The target was a bacterial acyl carrier protein.

Target sequence: MADSHIEKRVREIIADQLGIADEDISPQSSFHHDLGADSLDLVELYMALEEEFEIDIPPEVTDELSTVADIIRYIERQPN

Starting minibinder sequence: SSPEEERERRLEILRMIVEIMRERKPEVSDEELVAFLLFVSLLVRREGVEVETAEDVERLYREFKRRLERERRAQ

Predicted structure:
Amino acid sequence: MADSHIEKRVREIIADQLGIADEDISPQSSFHHDLGADSLDLVELYMALEEEFEIDIPPEVTDELSTVADIIRYIERQPN
Amino acid sequence: SSPEEERERRLEILRMIVEIMRERKPEVSDEELVAFLLFVSLLVRREGVEVETAEDVERLYREFKRRLERERRAQ
Repeated sequence: MADSHIEKRVREIIADQLGIADEDISPQSSFHHDLGADSLDLVELYMALEEEFEIDIPPEVTDELSTVADIIRYIERQPN
Repeated sequence: SSPEEERERRLEILRMIVEIMRERKPEVSDEELVAFLLFVSLLVRREGVEVETAEDVERLYREFKRRLERERRAQ
């Protein structure tokens, strides 16, 4: 139930920030290769996620956050 | 200033950084550039760091690389 809510919010933010339809987003979607995000798009997305979920995304973890599933897993593991 | 104005200011700084980095450090990968931009975004947001010149960007990039190296050794 809580995991479903996080996933729904994450997909909404991705759709809004990248201007893509929700049905084109899957957990395995790569931001760069599948969703067409450039570097600024991705940073802006991370900033939006930090604000929505009140978390920090430090630079050291970004190479582990290539897909939508990676983002959801990261958010779920934060103590908030 | 409003939260929207602060976000737009940060984005404008990040756009400037991208231009400087692509001109002066074209060998830096897109992945590393994203990490560096997040590093700067955190400093601007939390510490009020100002970024005005290419020298500022290069100084921050050296600090970013030191931080990454330190964190990877701690692993």

All structures were computed models, and all binding outcomes were predicted from them rather than measured.

Against the target, L11R made for a binder predicted to be about as good as the starting design, which remained the baseline. In the binder's first helix, L11 had rested against target E44 and M47. Arginine kept only the E44 contact, and elsewhere binder L68 lost contact with target E60. A positive charge near the acidic E44 may have offset the lost packing, although no salt bridge appeared.

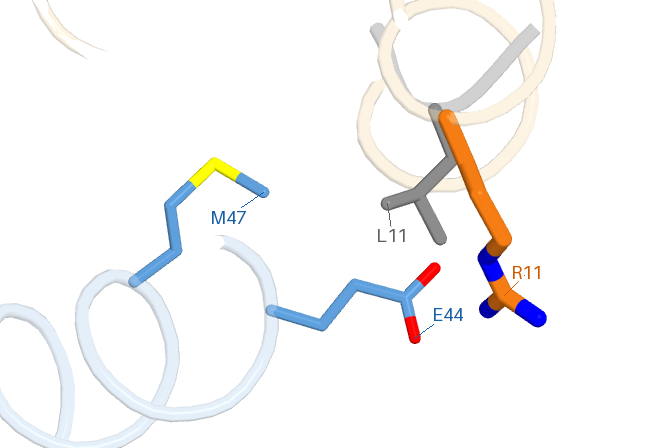
L11R is shown with target E44 and M47, with the old side chain in gray, the new one in orange and target residues in blue. Only one of the repeated predictions is pictured each time, with dashes for its possible hydrogen bonds; the description keeps to bonds found in a majority of the models.

In the F39I mutant, the binder's predicted hold on the target was far weaker, and the substitution was dropped. Both side chains at this second-helix position touched target P59. However, binder R67 lost its packing against P59 and its salt bridge to target E60, and binder V34 lost target L42. A new salt bridge from binder R15 to target E44 did not compensate. The broad aromatic ring may have supported the arrangement around the proline better than the smaller, branched isoleucine.

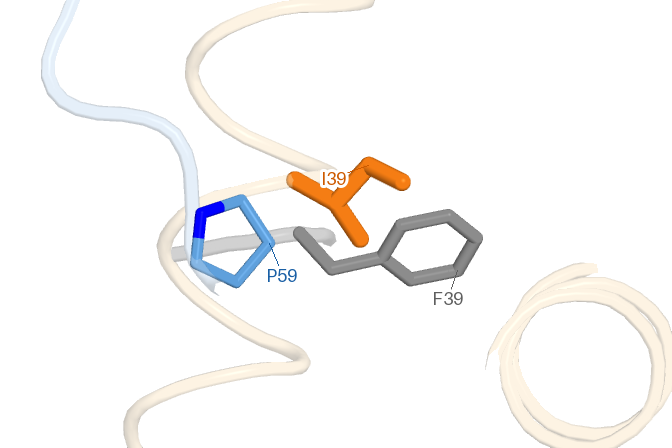
F39I is shown with target P59.

In terms of predicted binding, L38I was neither a gain nor a loss, so the baseline kept leucine. This second-helix residue had lain against target Y46 and I57. Isoleucine retained Y46 and exchanged I57 for target V43, P58 and P59. This largely nonpolar patch appeared to accept either isomer, and reaching additional residues brought no evident advantage.

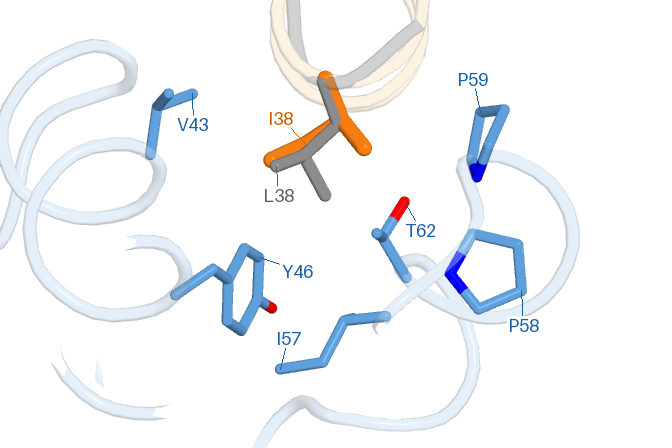
L38I is shown with target V43, Y46, I57, P58, P59 and T62.

L11W made for a worse predicted binder and was not retained. Tryptophan preserved the leucine's contacts with target E44 and M47, but binder R15, one turn along the first helix, no longer met target L40. The bulky indole may have disturbed the fit of its neighbors without finding any new partner of its own.

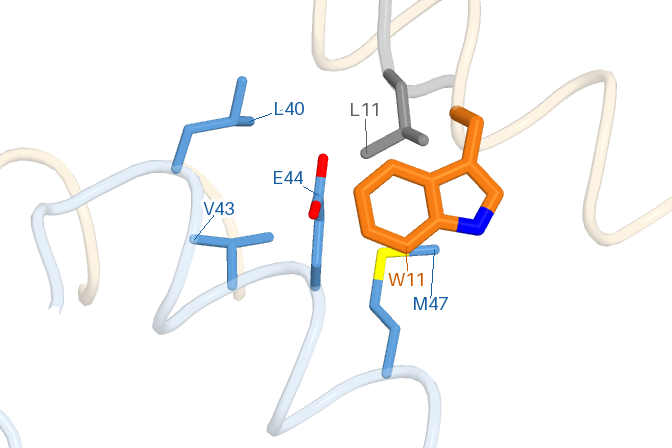
L11W is shown with target L40, V43, E44 and M47.

In the R46E mutant, the modeled hold on the target was essentially unchanged, and the baseline stood. R46, in the binder's second helix, had formed a salt bridge with target D56, whereas glutamate made no persistent target contact. Reversing a charge beside an aspartate would ordinarily be expected to cost something, and the contacts did not explain why it was tolerated.

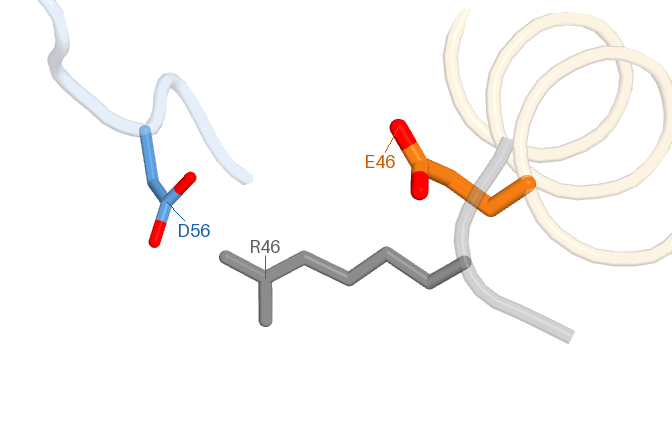
R46E is shown with target D56.

For predicted binding, R67E was a step backward from the baseline and was discarded. From the binder's third helix, R67 had lain against target P59 and E60 and paired with the charge of E60. Glutamate had no stable partner, plausibly because it was shorter and was repelled by E60. Other contacts also disappeared: binder V34 with target L42, binder F39 with target P59, and binder L68 with target E60.

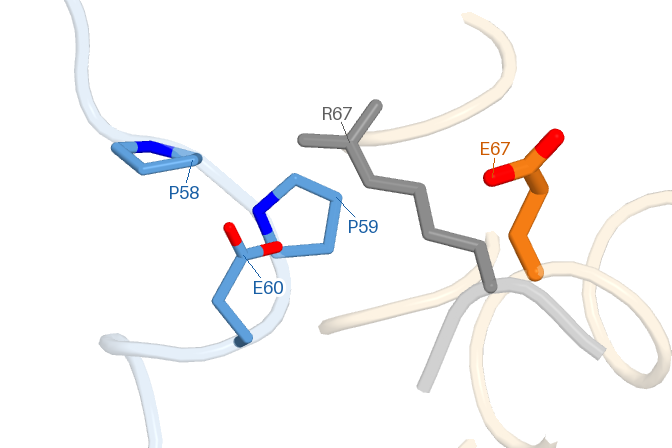
R67E is shown with target P58, P59 and E60.

Against the target, R67Y gave a binder of about the same predicted strength, and arginine stayed in the baseline. Tyrosine maintained the packing against target P59 and E60 and replaced the salt bridge with a hydrogen bond to E60. Aromatic rings often sit well against proline, and the result suggested that a positive charge was dispensable here if the side chain still covered P59 and offered E60 a polar partner.

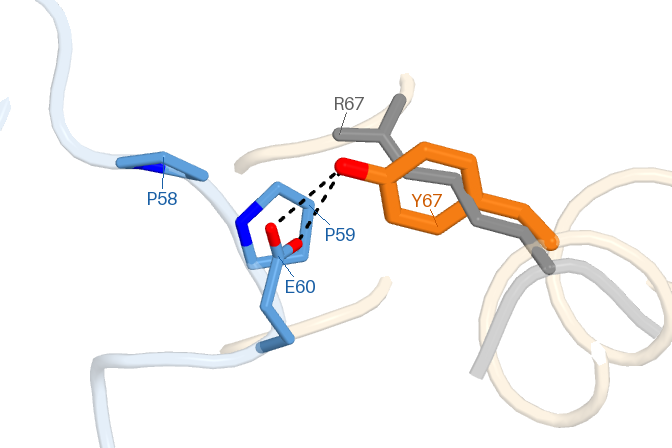
R67Y is shown with target P58, P59 and E60.

With R67K, the binder's computed hold was weaker, and the mutant was set aside. Lysine kept the salt bridge to target E60 but lost the packing against target P59 and E60, and binder L68 also lost E60. Elsewhere, binder R15 gained a salt bridge to target E44 and binder D30 a backbone hydrogen bond to target S39. Charge alone seemed insufficient, perhaps because lysine lacks the flat surface that arginine and tyrosine both provide.

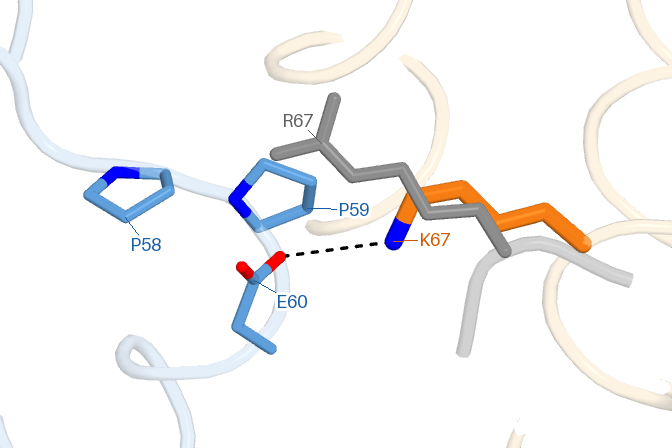
R67K is shown with target P58, P59 and E60.

In terms of predicted binding, L14A was an improvement, and this mutant became the baseline. In the binder's first helix, L14 had only grazed target L40, V43 and M47, and alanine kept just a slight contact with L40. No new interaction accounted for the gain. Removing a large, poorly engaged side chain may have let the surrounding residues settle more comfortably, or alanine's strong preference for helices may have helped.

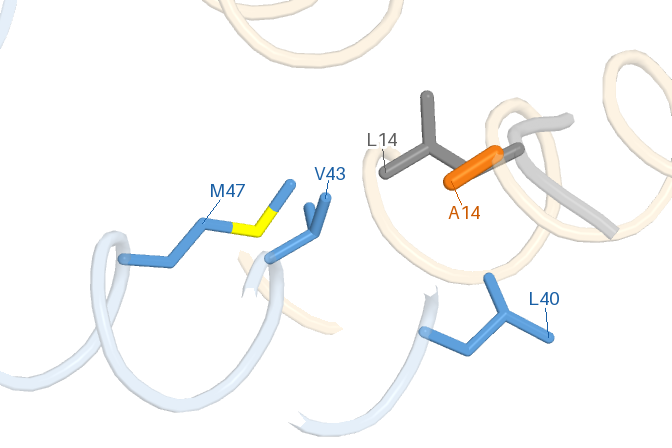
L14A is shown with target L40, V43 and M47.

Added to the L14A baseline, V34G made for a far worse predicted binder and was rejected. This second-helix valine had nestled against target S39, L42 and Y46, whereas glycine only brushed target S39 and V43. Binder A35 also lost target P59, and new contacts from binder D30 to target H32, D38 and S39 did not make up the difference. Removing the side chain probably left a nonpolar patch uncovered, and glycine's flexibility may also have loosened the helix.

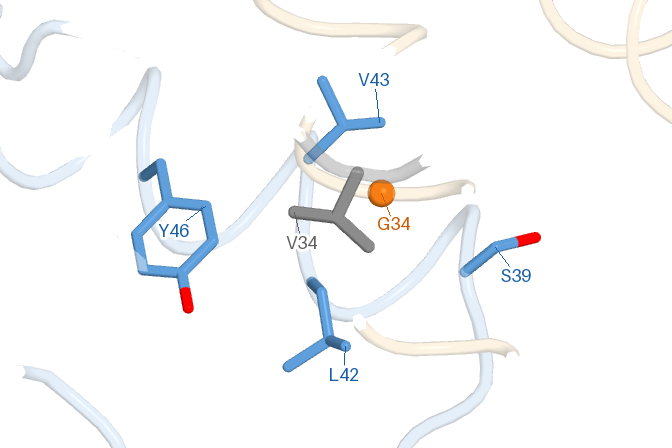
V34G is shown with target S39, L42, V43 and Y46.

In the R46L mutant, the predicted hold on the target was much weaker, so arginine was kept. The salt bridge to target D56 disappeared, and leucine, a poor partner for a carboxylate, found no lasting contact. The missing bridge could not be the whole explanation, since R46E had lost it without a clear penalty. The position may have preferred a long, charged side chain, or the bridge may have mattered more once L14A was present.

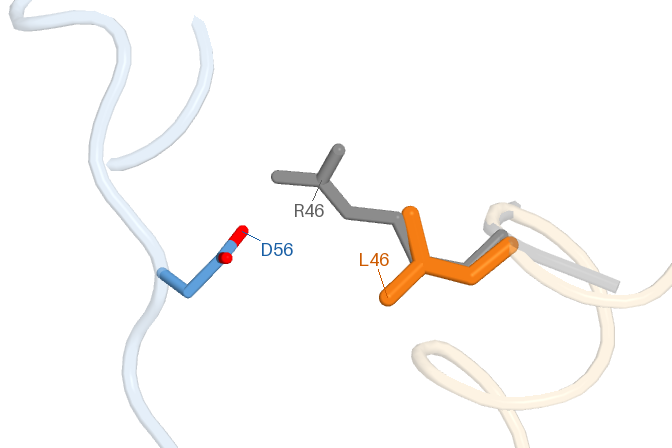
R46L is shown with target D56.

R67K, now made on the L14A baseline, was a step backward in computed binding and was again discarded. Lysine still paired with target E60 but gave up the arginine's contact with target P59, and binder E71 no longer rested against E60. The same result in both backgrounds strengthened the inference that position 67 contributed through its packing against the proline.

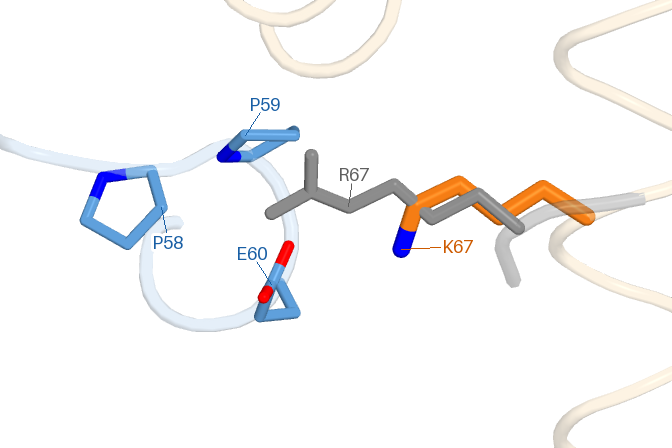
R67K is shown with target P58, P59 and E60.

Against the target, R46N made for a poorer binder in the prediction and was not carried forward. Asparagine, shorter than arginine and uncharged, made only a glancing contact with target D56 in place of the salt bridge. The penalty was smaller than with leucine, consistent with a polar side chain being better suited here than a hydrophobic one, though the contacts still left the tolerance of glutamate unexplained.

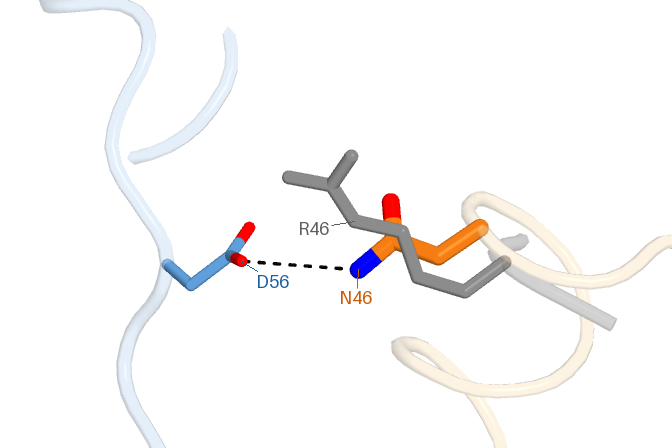
R46N is shown with target D56.

In the R67N mutant, the binder's modeled hold was weaker, and the baseline was unaltered. Asparagine kept neither the packing against target P59 nor the salt bridge to target E60, and a new contact between binder L38 and P59 did not offset this. Although it can donate hydrogen bonds as tyrosine did, asparagine was probably too short to reach the target from this part of the third helix.

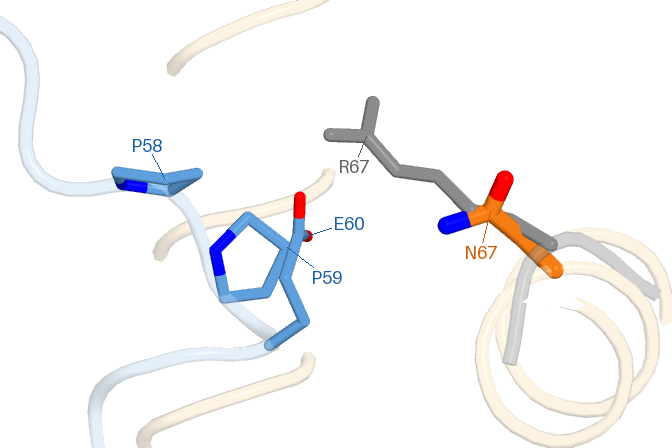
R67N is shown with target P58, P59 and E60.

For predicted binding, L68M was an improvement over the baseline and was carried forward together with L14A. In the L14A design, this third-helix leucine had been only marginally in contact with target E60. Methionine settled against both target P59 and E60. Its longer, unbranched and flexible side chain probably reached the proline ring and the nonpolar portion of the glutamate more easily, reinforcing the patch already engaged by binder R67.

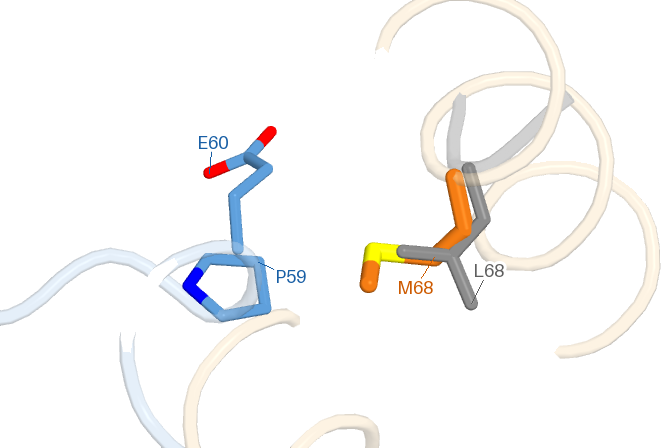
L68M is shown with target P59 and E60.

On the L14A+L68M baseline, A35M made for a far worse predicted binder and was dropped. Alanine and methionine at this second-helix position both contacted target P59, so the contacts alone did not explain the loss. Because a methyl group already reached the proline, there was probably little spare room, and the larger side chain may have crowded the interface.

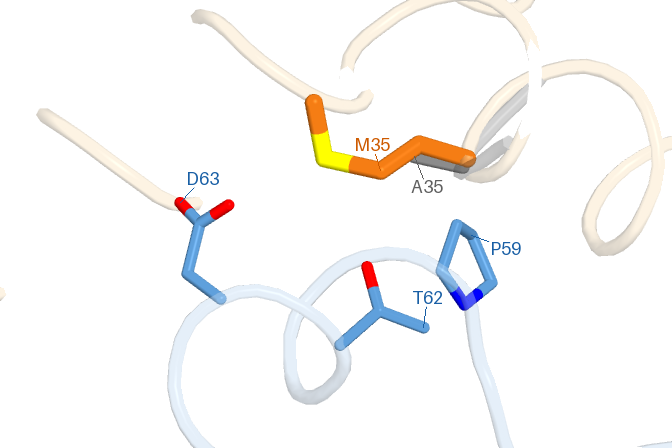
A35M is shown with target P59, T62 and D63.

In the L37I mutant, the predicted hold on the target was about the same, and leucine was retained. Either side chain reached from the binder's second helix to target V43. This simple hydrophobic contact appeared insensitive to where the side chain branched.

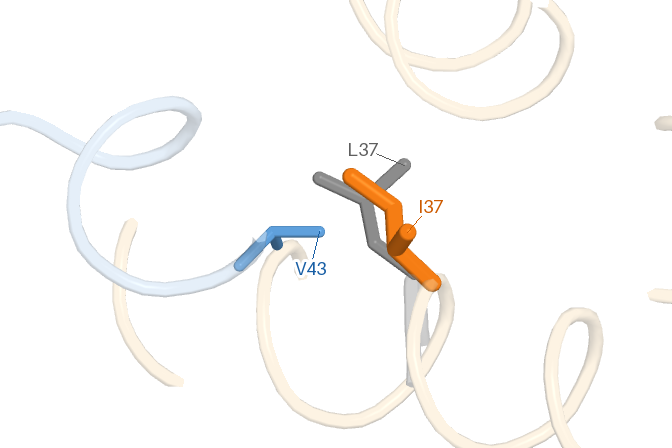
L37I is shown with target V43.

The best design overall was L14A+L68M. It was predicted to bind far better than the starting design, and its interface was modeled with confidence.

Final sequence: SSPEEERERRLEIARMIVEIMRERKPEVSDEELVAFLLFVSLLVRREGVEVETAEDVERLYREFKRRMERERRAQ

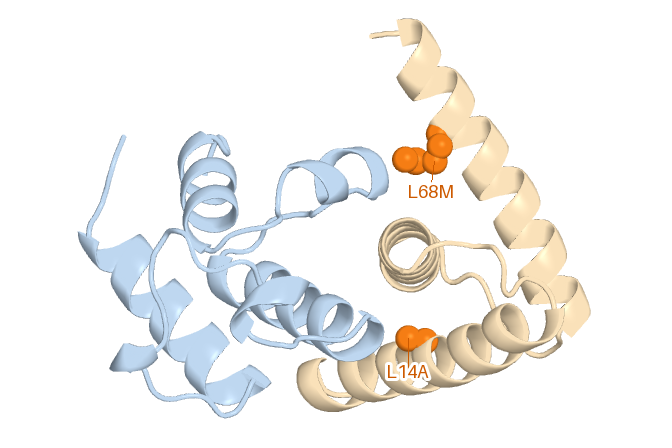
The final complex is shown with the target in pale blue, the binder in pale orange and the side chains changed by L14A+L68M as orange spheres.

Taken together, the predictions favored a binder that covered the target's nonpolar helical surface (L40, L42, V43, Y46 and M47) and fitted closely around target P59. On the helical surface, binder V34, L37 and L38 supplied medium-sized aliphatic side chains, with isoleucine an equal alternative at 37 or 38. From the binder's first helix, R7, R10 and L11 met target M47, while R15 and V18 met target L40. Alanine was preferred to leucine at binder position 14.

Around target P59 and E60, the predictions favored a small residue at binder position 35, an aromatic ring at 39 and a flexible methionine at 68. Position 67 did best with arginine or tyrosine, each able to lie against the proline while giving E60 a polar partner. Binder arginines also matched the target's other acidic residues, R7 pairing with E51, R45 with E50 and D56, and R46 with D56. Of these, only R46 was varied, and glutamate was its only tolerated replacement, tested in the starting design alone.

The predictions disfavored glycine at binder position 34, added bulk in the form of tryptophan at 11 or methionine at 35, isoleucine at 39, leucine or asparagine at 46, and replacements at 67 that gave up contact with target P59, even when the positive charge was conserved.